# Editing a nanobody against FtsE

The starting design was a nanobody that sat against a largely helical surface of FtsE, a bacterial ATP-binding protein involved in cell division. Every structure and outcome described here was computed, and none was measured in an experiment.

Target sequence: MIRLADIHKVYPARRGSPAHPALKGISLEVGKGEIFGIIGRSGAGKSTLLRCINLLETPSSGTVTVDGTDVTALARRDLPLFRRRLGMVFQHFNLLSSRTVYDNVALPLELAGAGKAEIARAIDPLLPLVGLEDKRDRYPAELSGGQKQRVGIARALASSPSVVLCDEVTSALDPETTRQILALLRDINARLGLTMVVITHEMKVVKALCDRVAVMDQGAIVEEGPVSSLFAAPRHETTRSLLADEFIDLPIREAVHA

Starting nanobody: ELQLVESGGGLVQAGGSLTVSCAASGSISDFRKMGWSRQAPGKERELVAEINAIGLTYYADTVKGRFTISRDNAKNTLYLQMNSLKPEDTAMYYCAAEPKGVPPGRGYDYWGQGTQVTVSG

Predicted structure:
Amino acid sequence: MIRLADIHKVYPARRGSPAHPALKGISLEVGKGEIFGIIGRSGAGKSTLLRCINLLETPSSGTVTVDGTDVTALARRDLPLFRRRLGMVFQHFNLLSSRTVYDNVALPLELAGAGKAEIARAIDPLLPLVGLEDKRDRYPAELSGGQKQRVGIARALASSPSVVLCDEVTSALDPETTRQILALLRDINARLGLTMVVITHEMKVVKALCDRVAVMDQGAIVEEGPVSSLFAAPRHETTRSLLADEFIDLPIREAVHA
Amino acid sequence: ELQLVESGGGLVQAGGSLTVSCAASGSISDFRKMGWSRQAPGKERELVAEINAIGLTYYADTVKGRFTISRDNAKNTLYLQMNSLKPEDTAMYYCAAEPKGVPPGRGYDYWGQGTQVTVSG
Repeated sequence: MIRLADIHKVYPARRGSPAHPALKGISLEVGKGEIFGIIGRSGAGKSTLLRCINLLETPSSGTVTVDGTDVTALARRDLPLFRRRLGMVFQHFNLLSSRTVYDNVALPLELAGAGKAEIARAIDPLLPLVGLEDKRDRYPAELSGGQKQRVGIARALASSPSVVLCDEVTSALDPETTRQILALLRDINARLGLTMVVITHEMKVVKALCDRVAVMDQGAIVEEGPVSSLFAAPRHETTRSLLADEFIDLPIREAVHA
Repeated sequence: ELQLVESGGGLVQAGGSLTVSCAASGSISDFRKMGWSRQAPGKERELVAEINAIGLTYYADTVKGRFTISRDNAKNTLYLQMNSLKPEDTAMYYCAAEPKGVPPGRGYDYWGQGTQVTVSG
């Protein structure tokens, strides 16, 4: 589904800032129907890598292949059309406050020039899929954070994408809502066989959702493999540090306080 | 070039069932959506059912609950299971597809030649 071959990205020096090698030879493959995690600390290059995959950034060198297409070889005029084959789900939802749930979900098809009948046929099954059938005419201000993220997920699916890119999609949510959104994404993957790439800094998200994971540090992949293997036998210091930070054994408030 | 070939049409008694099939010469996983349309004598072509690349479906109100669209990517085949058939379902049934590489909103780009379904009684 996705192949990255030796991806480098260097931002040139500007106005007193030195040149910045954001990606330092990234190679990875995401299988069809796979949920692939990309984890790392802030500044590890996850956002730059995501932008190379979704065609918002051009790598300095290397190739990106998505759904059998070498997207690094596309003409500049063809990038927006191909980008519509990628669904995006954002940490902060990016919903238009002046539009209903239905209109927000419909937006990618409207921008692509789809007619009202085609849009209605595409949206009718999406709202039940994400549990929002009774919220069609509501506005974002009337929704919980979890409901806003469900709108974002439905919007990401509106153009029948080849892959969905999830960018820190639970980081702004409370723990119960996080569990519900992760369960929804797992259900969508299981029912539809949808390929997903999940960008996160949280190992709990990787454990709950992903089949395989790549650990990024300072623009490079430092460890990669099945989630079960990575959790059972982490090899790299960065991986161990991420696990330790999230699962630190703090004094637990015992049942004596219940 | 992509070709769509329908089969499985025929004569069936009212209340009966029939499955029509559409074989594609290319991989059906390369389509953004596929669907079935029908045209009765003297009437305009009508979209009956549609399935998109992620497996979500649409049905016209006239067939909801009676017809089921499905696909088998391994066989490159689209199906329409038609149950509780009525004489009003008598029509030529056409398979149609839209590739992933084109802008949406133009309707289907590829059409088969059709298969006749006739419901008697």

Residues are numbered sequentially along each chain, without an antibody numbering scheme.

All three of the nanobody's binding loops, or CDRs, reached FtsE. In CDR2, I54 and L56 lay on a leucine-rich patch, while N52 hydrogen-bonded to target S160. The nanobody's E50 and Y58, along with framework residue L47, gathered around target R121, with E50 forming a salt bridge.

In CDR1, R32 and K33 paired with the negative charge of target E118. In CDR3, K100 formed a salt bridge with target D67, P103 and P104 rested on target L81 and A112 respectively, and the backbone of G105 hydrogen-bonded to target E118.

A script chose the edits. Each mutant was built from the best design so far, called the baseline, and compared with it.

## 1. I54V

With I54V in CDR2, computed binding went down sharply. The isoleucine had nestled against target L157, S160, L192 and L194, whereas the valine mutant could not be placed reliably on FtsE.

Valine is branched and hydrophobic like isoleucine, but has one carbon fewer. It may have been too short to fill this mostly nonpolar site. The baseline kept I54.

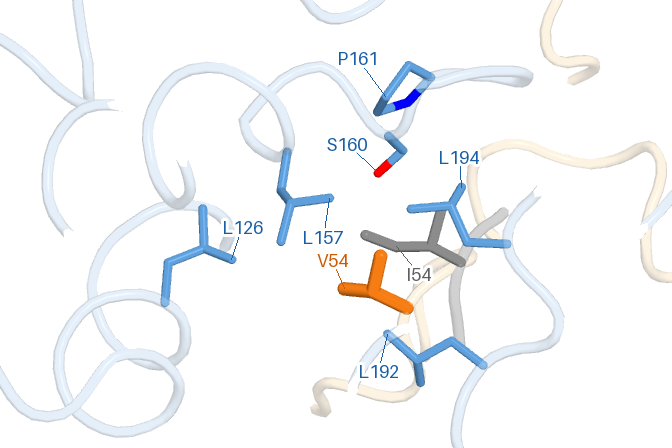
I54V beside target L157, S160, L192 and L194, with the old side chain in gray, the new one in orange and target residues in blue. Here and below, any dashes link polar atoms that lie close in one sampled model; the discussion ignores those that don't recur across predictions.

## 2. T57R and Y58R

Making the neighboring CDR2 edits T57R and Y58R produced a far poorer predicted binder. T57 had only grazed target P125, while the ring of Y58 had leaned on target R121. The mutant had no dependable docked position.

Adding positive charges near a target arginine could cause repulsion, and the aromatic ring was lost as well. The edits came together, so their effects could not be separated, and both were dropped.

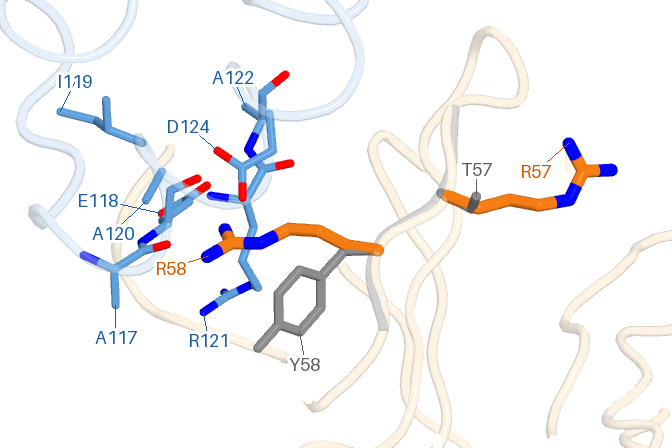
T57R and Y58R laid onto the earlier design's pose, near target E118, R121 and D124.

## 3. K100Y

K100Y, in CDR3, was predicted to be harmful. The lysine had formed a salt bridge with target D67, and with tyrosine in its place the nanobody's position became uncertain.

A bulky, neutral ring cannot form an ion pair, so it may have been a poor match for this charged part of FtsE. The starting design remained the baseline.

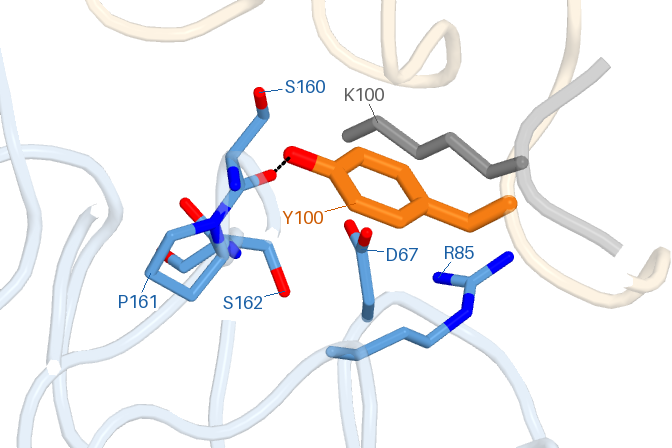
K100Y with target D67, R85 and S160 through S162.

## 4. S29M

The CDR1 edit S29M left computed binding about where it was. Serine had made only glancing contact with target K32, and the longer methionine did no more. Elsewhere, the nanobody's I54 traded contact with target L192 for P161.

Position 29 seemed too peripheral for extra hydrophobic bulk to matter, and the edit was not carried forward.

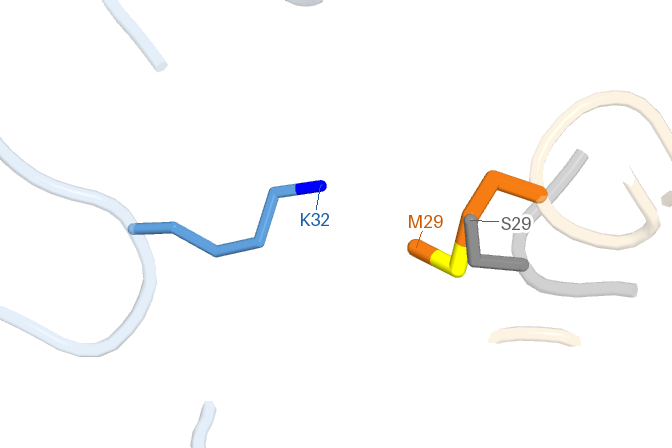
S29M next to target K32.

## 5. Y58F

The modelled interaction got much weaker with Y58F in CDR2. Tyrosine had lain against target R121, but no convincing bound arrangement emerged for the phenylalanine mutant.

This edit keeps the ring and removes only its hydroxyl group. No hydrogen bond to the target had been identified for that group, so the contacts did not explain such a large loss. The edit was discarded.

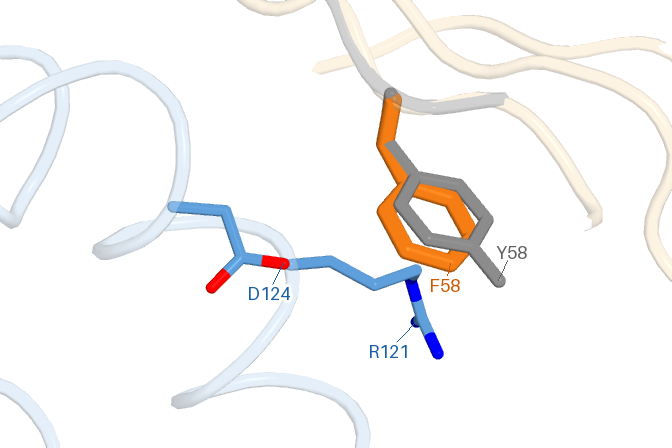
Y58F superimposed on the earlier design's pose, with target R121 and D124.

## 6. Y58W and V102L

Combining Y58W in CDR2 with V102L in CDR3 gave a better predicted binder. Tryptophan kept the contact with target R121 and extended to target D124. Leucine at position 102 merely brushed target L81, as valine had.

Tryptophan's broad ring system suits the long side chain and flat charged group of an arginine. Its wider contact made it a plausible source of the gain, although neither edit was tested alone. Both entered the new baseline.

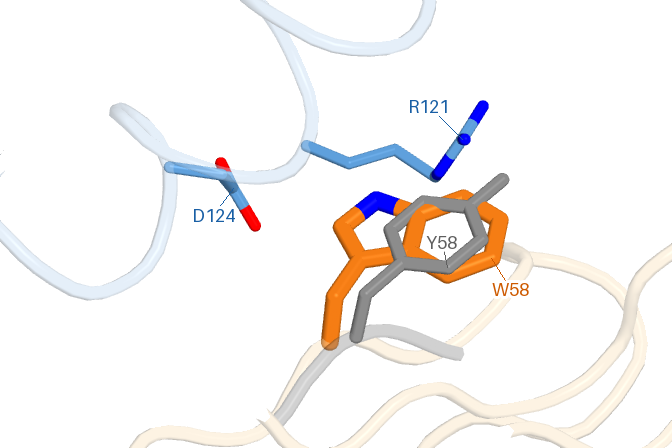
Y58W alongside target R121 and D124.

## 7. E50Y and W58Y

Together, the CDR2 edits E50Y and W58Y were expected to reduce affinity greatly. In the baseline, E50 had both pressed against target R121 and formed a salt bridge with it, while W58 had spanned target R121 and D124. The mutant's placement was too uncertain to assign new contacts.

The pair removed a complementary charge and shrank the ring beside the same arginine. Either change could have contributed, and neither was kept.

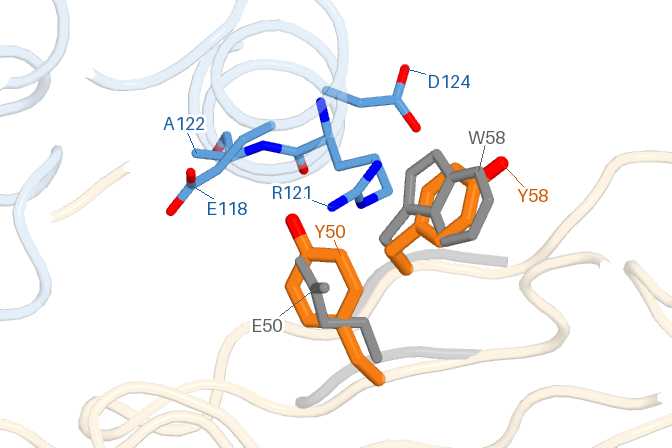
E50Y and W58Y laid onto the earlier design's pose, with target E118, R121, A122 and D124.

## 8. W58Y and E98Q

Computed binding fell steeply when W58Y in CDR2 was paired with E98Q in CDR3. Tyrosine still touched target R121 but no longer reached D124. The nanobody's E98 had been close to the like charge of target E118, and the neutral glutamine hardly engaged that residue. Elsewhere, E50 lost its close packing against target R121, and L56 lost contact with target L129.

Any relief from charge repulsion was apparently outweighed, perhaps by the looser fit of CDR2. The loss could not be assigned to either edit alone, and the baseline stayed unchanged.

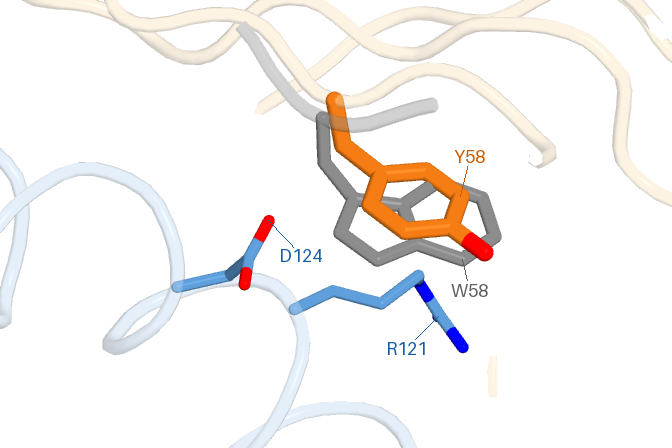
W58Y beside target R121 and D124.

## 9. K100D

Reversing a CDR3 charge with K100D made the modelled interaction stronger. Although K100 had paired with target D67 in the starting design, in the current baseline it sat near the positive charge of target R85. Aspartate formed a salt bridge with that arginine.

Turning a likely repulsion into an attraction offered a simple explanation. It also fit the earlier tyrosine result, since a neutral ring could form a salt bridge with neither target residue. D100 joined the baseline.

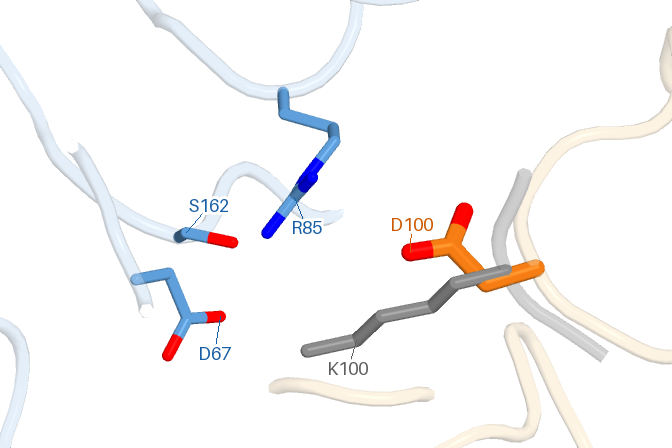
K100D with target D67, R85 and S162.

## 10. P104L

P104L, further along CDR3, was predicted to be helpful. Proline had rested on target A112 and A114. Leucine held on to those residues and also reached target R84, although the backbone hydrogen bond from nanobody G105 to target E118 disappeared.

Leucine projects further than proline and can lie against both alanine methyl groups and the hydrocarbon stem of an arginine. The added packing seemed to outweigh the lost hydrogen bond, and L104 was carried forward.

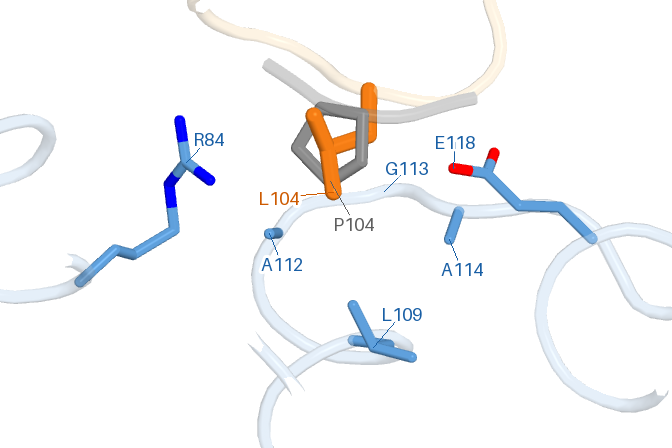
P104L among target R84, L109, A112, A114 and E118.

## 11. E50M

The CDR2 edit E50M made the nanobody a much poorer predicted binder. Methionine still lay against target R121, as glutamate had, but the salt bridge was gone.

Because the packing survived and no other residue was edited, this mutant suggested that the negative charge was what mattered at position 50. The baseline retained E50.

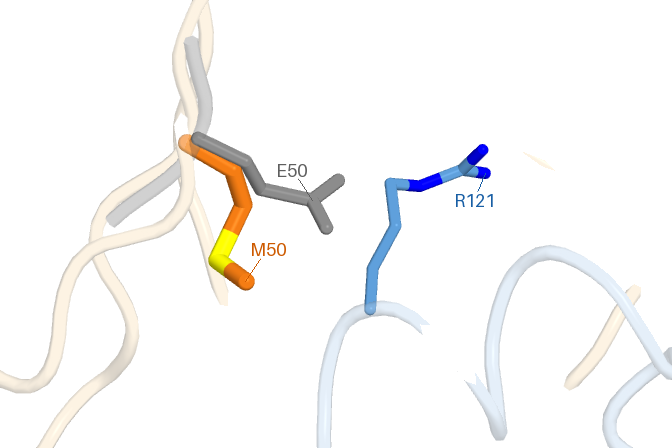
E50M next to target R121.

## 12. L56M

With L56M in CDR2, computed binding went down. Methionine touched the same target residues as leucine, namely P125, L126, L129 and L192, so the contacts alone did not explain the difference.

Branched leucine may have fitted the patch more snugly, or the more flexible methionine may have paid a higher price for being held still. L56 stayed.

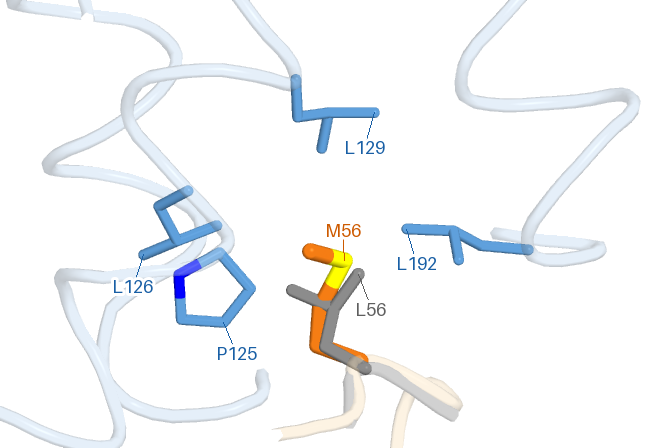
L56M against target P125, L126, L129 and L192.

## 13. E98H

E98H in CDR3 was predicted to be harmless, with no clear benefit. It removed the negative charge near target E118, but histidine found no lasting partner of its own.

Nearby contacts shifted. The nanobody's R32 gave up its salt bridge with target E118 and hydrogen-bonded to the backbone of target S159. Meanwhile, target E118 gained packing from nanobody L104 and recovered its hydrogen bond with the G105 backbone. These changes may have roughly cancelled, and the edit was not adopted.

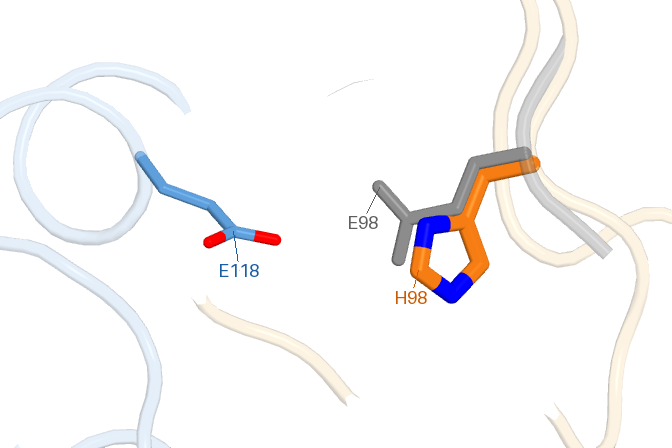
E98H near target E118.

## 14. K33R

The modelled interaction held about steady after K33R in CDR1. Like lysine, arginine formed a salt bridge with target E118 while sitting near the positive charge of target R121. It also packed against E118.

The shared charge appeared to matter more than the shape of the side chain carrying it. The baseline kept K33.

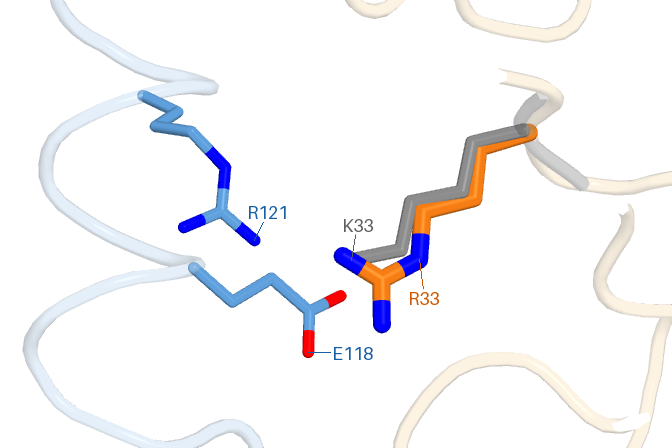
K33R with target E118 and R121.

## 15. L102E and L104V

The CDR3 pair L102E and L104V was expected to reduce affinity. L102 had only skimmed target L81 and R84, and glutamate stayed in faint contact with R84 without forming a salt bridge. Valine at position 104 still touched target A112 and A114 but no longer packed against R84. The hydrogen bond from nanobody G105 to target E118 returned.

Valine's contacts resembled those of the original proline, consistent with a benefit from reaching R84. The glutamate could also have contributed to the loss, however. Both edits were dropped.

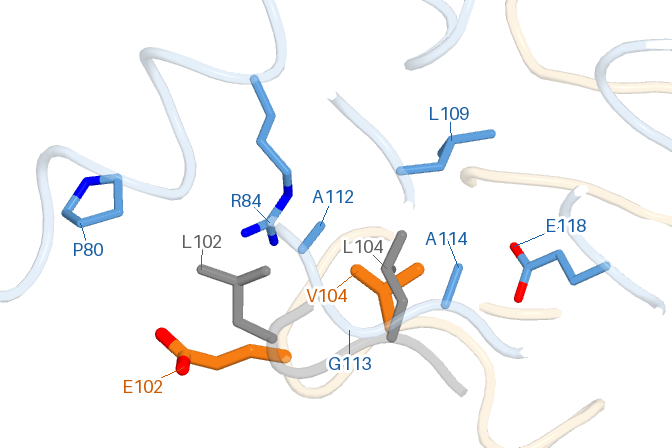
L102E and L104V with target P80, R84, A112, A114 and E118.

## The resulting design

The best design was mutant 10, which carried Y58W, K100D, V102L and P104L. It was a far better predicted binder than the starting nanobody, and its interface was modelled with confidence.

Final nanobody: ELQLVESGGGLVQAGGSLTVSCAASGSISDFRKMGWSRQAPGKERELVAEINAIGLTWYADTVKGRFTISRDNAKNTLYLQMNSLKPEDTAMYYCAAEPDGLPLGRGYDYWGQGTQVTVSG

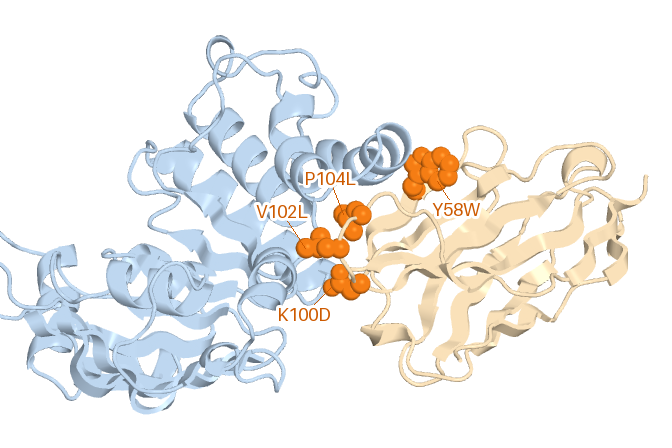
The whole final complex, with FtsE in pale blue, the nanobody in pale orange and the side chains that differ from the start as orange spheres.

## What FtsE wants from a binder

Around target R121, the predictions favored a negative charge at nanobody position 50 and a broad aromatic ring at 58. Glutamate and tryptophan served best, with the caveat that tryptophan arrived together with V102L. Removing the charge at 50 or placing phenylalanine at 58 sharply lowered computed binding, as did putting arginines at both 57 and 58.

On the target's leucine-rich patch, the predictions favored isoleucine at nanobody position 54 and leucine at 56. Hydrophobic character alone was not enough, since even the conservative swaps to valine at 54 and methionine at 56 were predicted to be harmful.

In CDR3, they favored aspartate at 100 to pair with target R85, and leucine at 104 to span target A112, A114 and R84. Tyrosine at 100 was disfavored, as was valine at 104 combined with glutamate at 102. Either lysine or arginine at nanobody position 33 could pair with target E118, and the lone edits at 29 and 98 made little difference.

Overall, the predictions favored a binder that met target R121 and R85 with acidic side chains and kept closely fitting aromatic or aliphatic residues at 54, 56, 58 and 104, without shrinking them.